# Side chains at the interface of a minibinder and a bacterial oxidase-family protein

The target was a pyridoxamine 5'-phosphate oxidase N-terminal domain-containing protein from Pseudonocardiaceae; the sequence shown may be one domain of it.

Target sequence: MPVTMSEPLRKRLDSATFGIVATIKADGSPHLSVVWLERDGDEVRFAILHGSHKEKHLLRDPRMTLLVHPAGAPYGYASISGTVTFTHDGHDTIMDRLSYKYTGMPYAEYSPENAKDHDLVIVRLKPERIYDILE

The starting design was a minibinder of 94 residues: SLAEVSPEERKTFVDLVNKIAEAMENPKDPKNREIMKEKTAKLLGAFPPEKIARLIKEVEASGEMPLGMAAKLEKKADGEFALDFFAVDPLASQ

The two are predicted to dock like this:
């Protein structure tokens, strides 16, 4: 059931767009948070802290929905729903890539306190349904 | 009072902030860095510092600050003000 991203969606995901991700709490209600993300083909990935609420939710229920939209234009958006897998591959480089993407500088320079001693897990979202009304 | 914000002033502020946010979507492009610098300077020239501080607070409270972006107004040792718009580190907010 994998789906293919449109070119406008790929371009949106390749920009420094802020993703809103929804995970499912134990009681079935949504947990929303903001992430820095990167596209890898037709998948999306981002880093979370080991032991975080997002990790706990996803270990129990791997469903995730991601929302992205252009800055200043809230009514044109894309919603990507799918399932998540975890990897440690690239855990030592992902925040430098994301920092360059979103800020133009290395992570240790942008967030020196957070660049230390983080135990990170990479989340990979495999899209299964896309609702896309990007303007 | 001087600290009060008119609807017109709020609209000017939000319009400029949205242009900065659009440029921040591709921050490595030199044209976008120049847009960010230009619009930030325009905000500093358009409002006295106490009004900028109030605008930031009100726009954050209303949800009109673009997602993932924050603003900081800092008085420097020489008495000049620096205004920065920046991408919030999502791991810092965890």
């Amino acid at each position: 059931m994998p789906v293919t991203m449109s070119e406008p969606l790929r371009k949106r995901l390749d920009s420094a767009t802020f993703g809103i991700v929804a995970t499912i709490k134990a009681d079935g209600s949504p947990h929303l948070s903001v992430v820095w993300l990167e596209r890898d083909g037709d998948e999306v990935r981002f880093a979370i802290l080991h032991g975080s609420h997002k990790e706990k939710h996803l270990l129990r229920d791997p469903r995730m929905t991601l929302l992205v939209h252009p800055a200043g234009a809230p009514y044109g958006y894309a919603s990507i729903s799918g399932t998540v897998t975890f990897t440690h591959d690239g855990h030592d480089t992902i925040m430098d890539r994301l920092s360059y993407k979103y800020t133009g500088m290395p992570y240790a320079e942008y967030s020196p306190e957070n660049a230390k001693d983080h135990d990170l897990v990479i989340v990979r979202l495999k899209p299964e349904r896309i609702y896309d009304i990007l303007e | 009072s001087l600290a009060e914000v008119s609807p017109e002033e709020r609209k000017t502020f939000v319009d400029l902030v949205n242009k900065i946010a659009e440029a921040m979507e591709n921050p490595k492009d030199p044209k976008n860095r120049e847009i960010m610098k230009e619009k930030t300077a325009k905000l500093l020239g358009a409002f006295p510092p106490e009004k900028i501080a109030r605008l930031i607070k009100e726009v954050e409270a209303s949800g009109e600050m673009p997602l993932g972006m924050a603003a900081k107004l800092e008085k420097k040792a020489d008495g000049e003000f620096a205004l920065d718009f920046f991408a919030v580190d999502p791991l810092a907010s965890q």

The target's site included a strand surface (Ile20, Val34, Val35), loop residues (Ala16, Phe18, Trp36, Pro70, Ala71) and helical residues such as Arg12, Tyr100 and Tyr110. The binder met it with the end of its first helix and the following loop, with Leu67, and with a strand and tail near its C-terminus.

All structures, and all gains, losses and neutral effects, were computed rather than measured. Each mutant was made from the running best, initially the starting design, and compared with it.

## The end of the first helix

With E25A and Q94H, the mutant was predicted to be a much poorer binder than the running best. The binder's Glu25 had formed a salt bridge with target Arg12, packed against Pro70 and Ala71, and hydrogen-bonded to the Ala71 backbone. Alanine, short and uncharged, kept only the main-chain hydrogen bond to target Ala16. In the tail, His94 settled against target Leu49, which glutamine had only grazed. The lost glutamate contacts were the likelier cause, although the replacements were not separated.

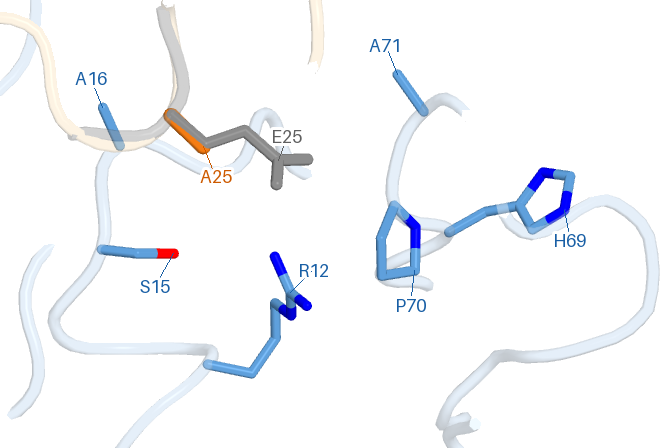
E25A near target Arg12, Ala16, Pro70 and Ala71, with the old side chain gray, the new one orange and target residues blue. Only one of the repeated predictions is pictured each time, with dashes for its possible hydrogen bonds; some don't hold up in repeat predictions, and the text doesn't count them.

E25K and F86Q were evaluated together, and the prediction was strongly unfavorable. No reliable placement of the binder emerged, so new contacts could not be read. Lysine put a positive charge where glutamate had paired with target Arg12, making repulsion a plausible explanation. The binder's Phe86, in the strand, had only brushed target Tyr110.

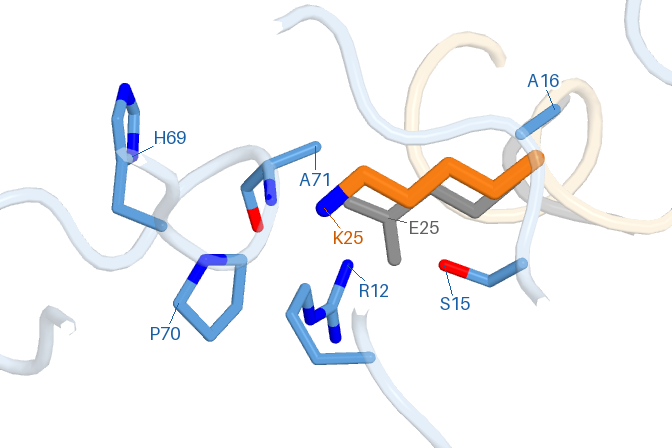
E25K, laid onto the earlier design's pose, near target Arg12, Ala16 and Ala71.

E22M, E25Y and A92L produced far looser predicted binding than the running best, and the binding pose was uncertain. The binder's Glu22 and Ala92 had lain at the margins, by target Ala71 and Asn114 respectively. Tyrosine at position 25 could not supply the charge that had paired with target Arg12, which may have mattered most.

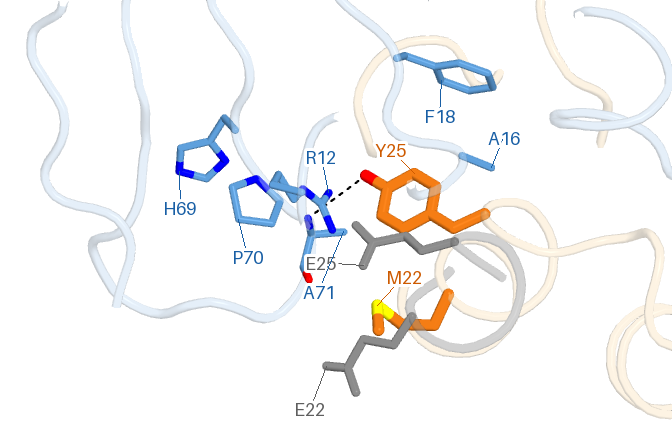
E25Y and E22M near target Arg12, Phe18, Pro70 and Ala71.

## The strand, the tail and the loop facing Phe18

Once A87M and Q94E were made, the binder was expected to grip the target much more loosely. In the strand, Met87 kept the backbone hydrogen bond to target Tyr110 but lost alanine's packing against Phe18. The neighboring Val88 also lost its backbone hydrogen bond to target Trp36, suggesting that the longer side chain displaced this segment. Glu94 gained packing on target Leu49 and a salt bridge with Lys54, without rescuing the mutant.

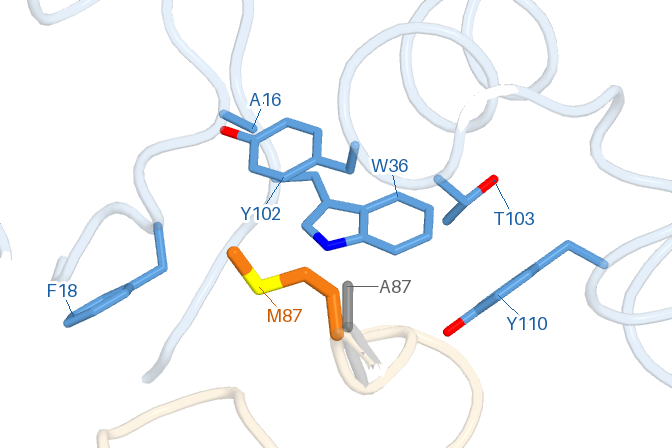
A87M among target Phe18, Trp36, Tyr102 and Tyr110.

A21F and G68W were modeled next and appeared to impair binding severely. The binder's Ala21, in the first helix, had just reached target Ala71, and its loop residue Gly68 had just reached Phe18. Large rings may not have fitted there, and glycine may have allowed a necessary backbone bend, but no dependable pose was available to check either idea.

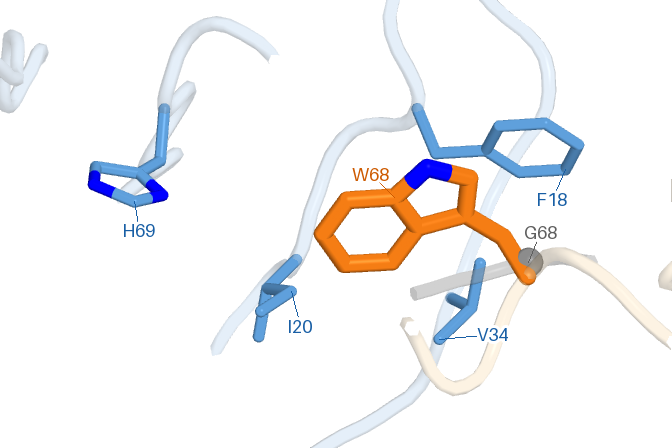
G68W beside target Phe18, Ile20, Val34 and His69.

The mutant carrying L67G, F86Y and L91V was likely a far poorer binder, according to the modeling. The binder's Leu67 had covered a hydrophobic patch of target Phe18, Ile20 and Val34; glycine left only a faint contact with Phe18. Tyr86 still merely brushed target Tyr110, Val91 still packed on Met95, and Lys28 gained a contact with target Gly104. Uncovering the patch was the most evident cost.

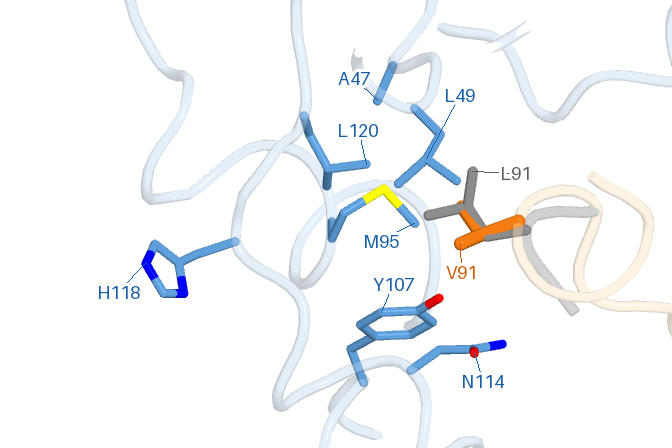
L91V near target Leu49, Met95, Tyr107 and Leu120.

## The first helix and its following loop

N26H and K28N were evaluated as a pair, and the prediction was favorable. The binder's His26 packed against target Ser15, which asparagine had scarcely reached. Asn28 preserved lysine's packing on target Tyr100 and added a hydrogen bond to that residue's backbone. A short amide suits an exposed main-chain group and has less flexibility to lose than lysine. Either replacement could have contributed, and both were carried forward in the new running best.

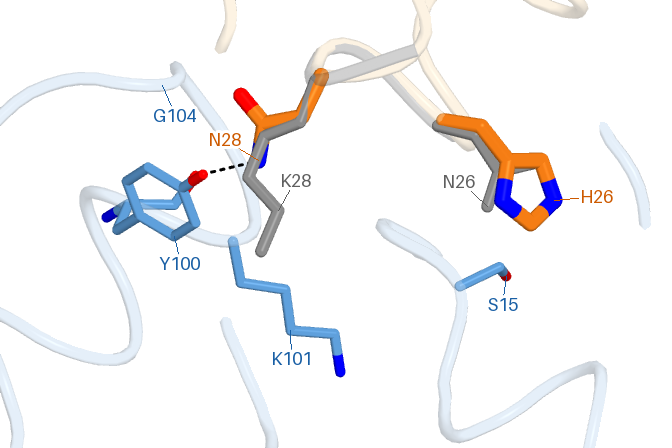
K28N and N26H near target Ser15, Tyr100, Lys101 and Gly104.

A21L, E22D and E25D, compared with that running best, produced looser predicted binding. The binder's Asp25 retained the salt bridge with target Arg12 and the main-chain bond to Ala16 but, one carbon shorter, no longer reached Pro70 or Ala71. Asp22 also lost Ala71, against which Glu22 had packed, while Leu21 remained marginal. Farther away, binder Leu67 left target Phe18 and Ile20, and Gln94 left Leu49, although Met69 gained Phe18 and Ala87 gained Trp36. The negative charge alone apparently did not preserve the fit.

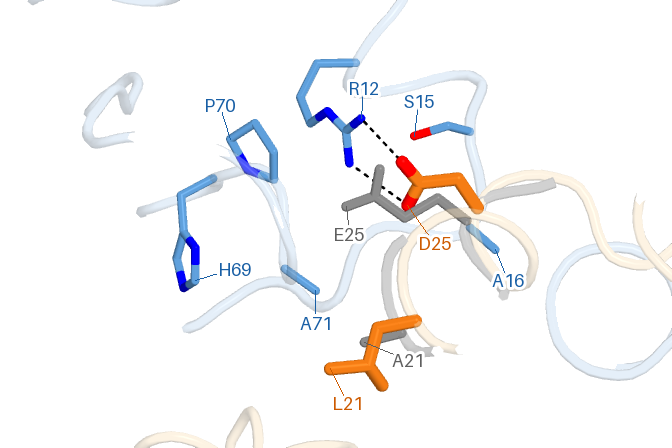
E25D and A21L near target Arg12, Ala16, Pro70 and Ala71.

## The strand beside Tyr110

Once F86R and A87P were made, the binder was expected to grip about as tightly as the running best. Arg86 packed against target Tyr110 and hydrogen-bonded to it. Pro87 kept alanine's contact with target Phe18 and its backbone bond to Tyr110, and added packing on Tyr110. The contacts did not explain why these additions brought no gain, and the pair was not kept.

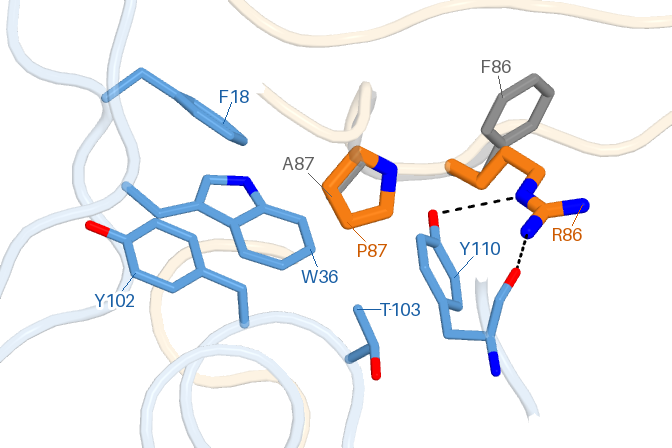
A87P and F86R near target Phe18, Trp36 and Tyr110.

E25V and A87W, modeled together, appeared to weaken binding greatly. The binder's Val25 packed on target Ser15 and kept the main-chain bond to Ala16, but lost Arg12, Pro70 and Ala71. Trp87 retained alanine's contacts and added both packing and a hydrogen bond to the backbone of target Tyr102. As in the Met87 mutant, however, binder Val88 lost its bond to target Trp36, again suggesting that bulk at position 87 disturbed the neighboring backbone.

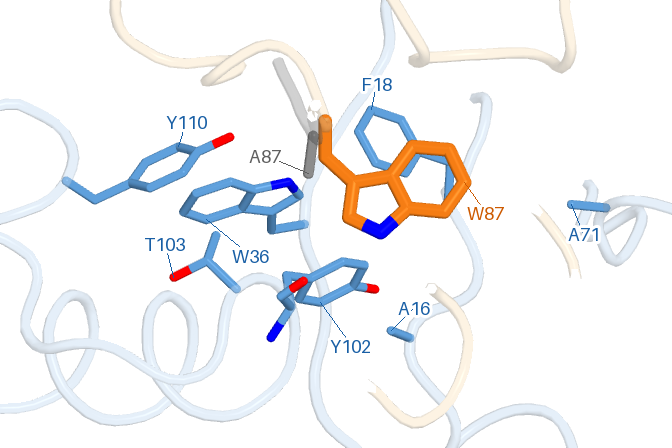
A87W among target Phe18, Trp36, Tyr102 and Tyr110.

## Contacts around Ala71 and Trp36

With E22L, E25D and V88F, the mutant was predicted to be a much poorer binder. Leu22 maintained packing on target Ala71, while Asp25 again held Arg12 and Ala16 but fell short of Pro70 and Ala71. In the tail, Phe88 kept the backbone bond to target Trp36 and added packing on Val34. Binder Pro90 lost target Val35, and Leu91 gained Leu49, Tyr107 and Leu120. The tail had apparently shifted, which may have compounded the cost of shortening the glutamate.

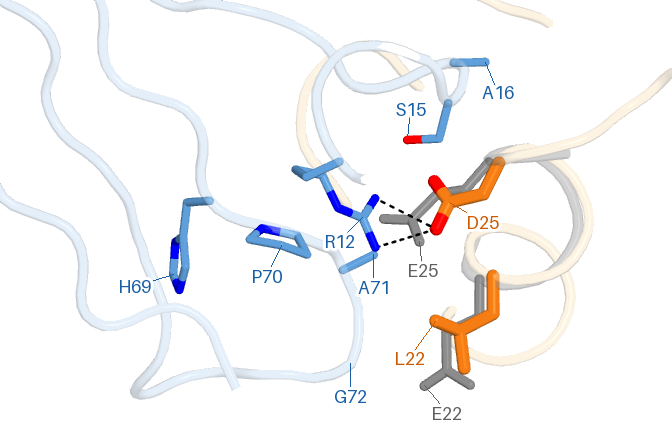
E25D and E22L near target Arg12, Pro70, Ala71 and Gly72.

A21L, P27M and P90I drew a strongly unfavorable prediction. Leu21 made no lasting contact. Met27 kept target Tyr102 but exchanged Ala16 for Thr103, and Ile90 added target Phe18 and Val34 to proline's contacts with Val35 and Trp36. Binder residues Pro66, Ala87 and Asp89 also gained packing. However, binder Glu25 lost its hold on target Ala71, and Asn28 lost its hydrogen bond to target Tyr100. Proline restricts the backbone, so Pro27 may have been positioning the polar side chains on either side of it.

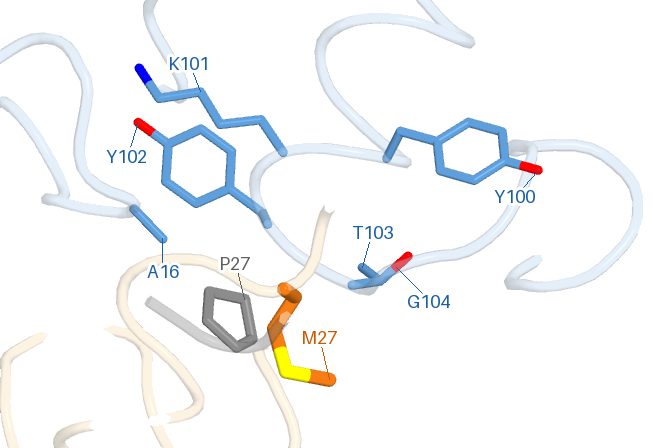
P27M near target Ala16, Tyr100, Tyr102 and Thr103.

## The hydrophobic patch and the tail

L67V, A87P and S93N produced tighter predicted binding than the running best. The binder's Val67 kept target Ile20 and Val34 while giving up Phe18. Pro87 packed on both Phe18 and Tyr110 and retained the backbone bond to Tyr110; its compact ring may have added contact without crowding. Residue 93 made no stable contact as either serine or asparagine. Since A87P had also appeared in a neutral mutant, it could not be credited alone. All three replacements entered the new running best.

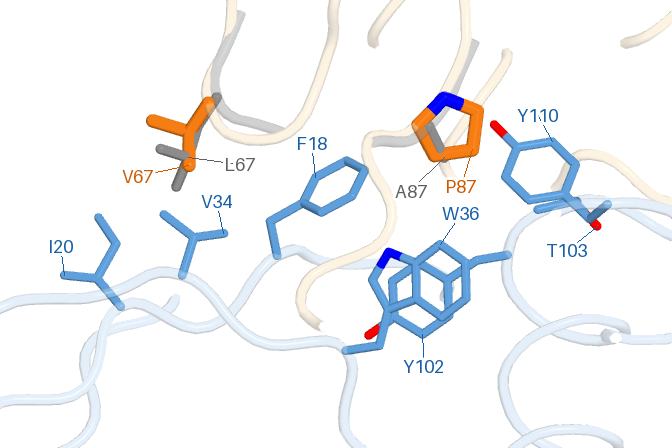
A87P and L67V near target Phe18, Ile20, Val34 and Tyr110.

Once P27S, G68V and D89E were made, the binder was expected to hold the target far more loosely, and it could not be placed with confidence. The binder's Asp89 had packed on target Tyr107 and hydrogen-bonded to Tyr107, Ser111 and Asn114, a network that a longer glutamate might overshoot. The mutant also lost the rigid Pro27, which had rested on target Ala16 and Tyr102, and the flexible Gly68. Any of these could have been responsible.

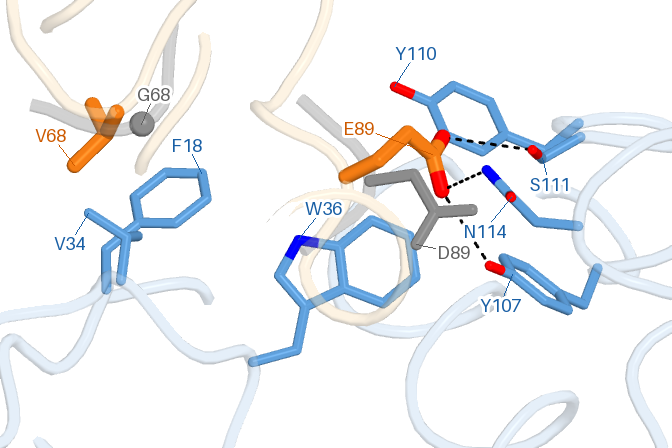
D89E and G68V near target Phe18, Val34, Tyr107, Ser111 and Asn114.

Modeling E22Y with P90N indicated severely impaired binding. Tyr22, like the glutamate in this running best, only grazed target Ala71. Asn90 hydrogen-bonded to the backbones of target Trp36 and Ala47 and packed on Trp36 and Met95, but lost Val35. Binder Leu91 gained target Leu49, Tyr107 and Leu120. The new bonds may not have repaid the cost of stripping water from an amide and removing proline's restraint on the tail.

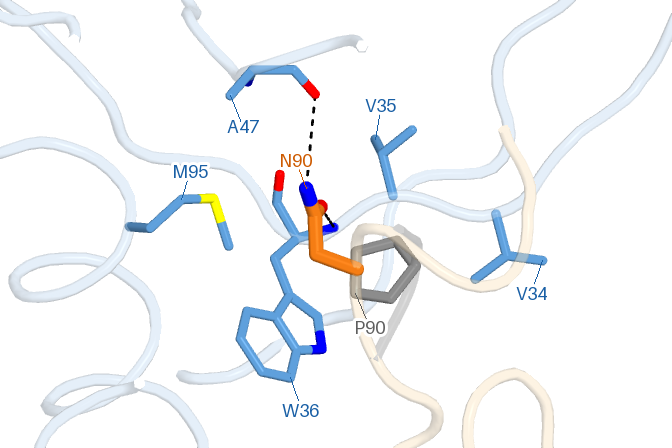
P90N among target Val35, Trp36, Ala47 and Met95.

The mutant with I35T, V67L and N93S was predicted to be a poorer binder than the running best. Restoring Leu67 recovered the contact with target Phe18, and binder Leu91 gained target Leu49. Neither position 35, in the binder's second helix, nor position 93 made steady contact before or after. The contacts therefore did not explain the decline. Valine may have suited position 67 better alongside Pro87, or the polar threonine may have disturbed the binder's own packing.

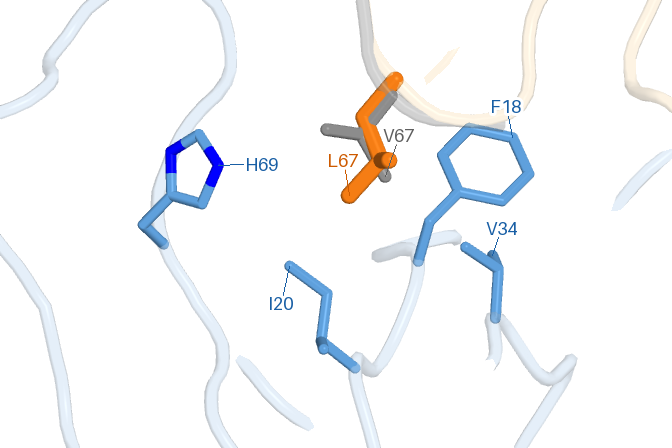
V67L beside target Phe18, Ile20 and Val34.

## The residues facing Arg12 and Tyr100

E25K, N28D and L44Q were evaluated together, and the computed effect was strongly unfavorable, with no trustworthy pose. Lys25 again set a positive charge where target Arg12 had found an acidic partner. Asp28 lacked the amide with which asparagine could donate a hydrogen bond to the target's Tyr100 backbone. Leu44, in the binder's second helix, had made no steady target contact, so any effect of glutamine there was probably indirect.

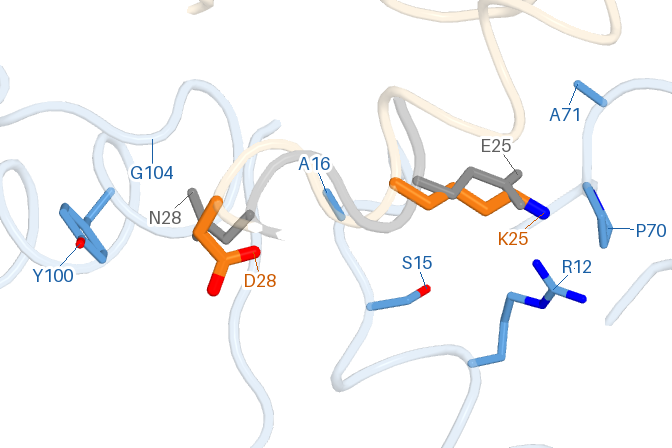
E25K and N28D near target Arg12, Ala71 and Tyr100.

## What the target wants

The best design overall carried N26H, K28N, L67V, A87P and S93N. It was predicted to bind far better than the starting design, and its interface was modeled with confidence.

Final sequence: SLAEVSPEERKTFVDLVNKIAEAMEHPNDPKNREIMKEKTAKLLGAFPPEKIARLIKEVEASGEMPVGMAAKLEKKADGEFALDFFPVDPLANQ

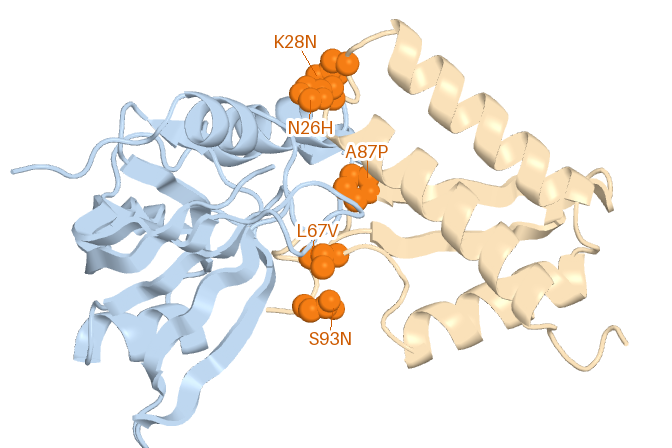
The final complex, with the target pale blue, the binder pale orange and side chains that differ from the start as orange spheres.

The predictions favored glutamate at binder position 25, with the charge to pair with target Arg12 and the length to reach Pro70 and Ala71. Every mutant that replaced it fared worse, although each carried other replacements too. In the following loop, they favored His26 against target Ser15, a rigid Pro27 against Ala16 and Tyr102, and a neutral amide at 28 for the Tyr100 backbone.

At binder position 67, the favored side chain was a modest hydrophobic one covering target Ile20 and Val34, with glycine beside it at 68. Position 87 suited a compact residue, proline in the best design, against target Phe18 and Tyr110. The favored tail retained Val88's backbone bond to target Trp36, the short Asp89 among Tyr107, Ser111 and Asn114, Pro90 on Val35 and Trp36, and Leu91 on Met95.

With the caution that no replacement was tested alone, the predictions argued against shortening, neutralizing or reversing the charge of binder Glu25, removing the side chain at 67, adding bulk at 68 or 87, and replacing Pro27 or Pro90. Extra contacts generally did not improve predicted binding when they came at the expense of existing ones.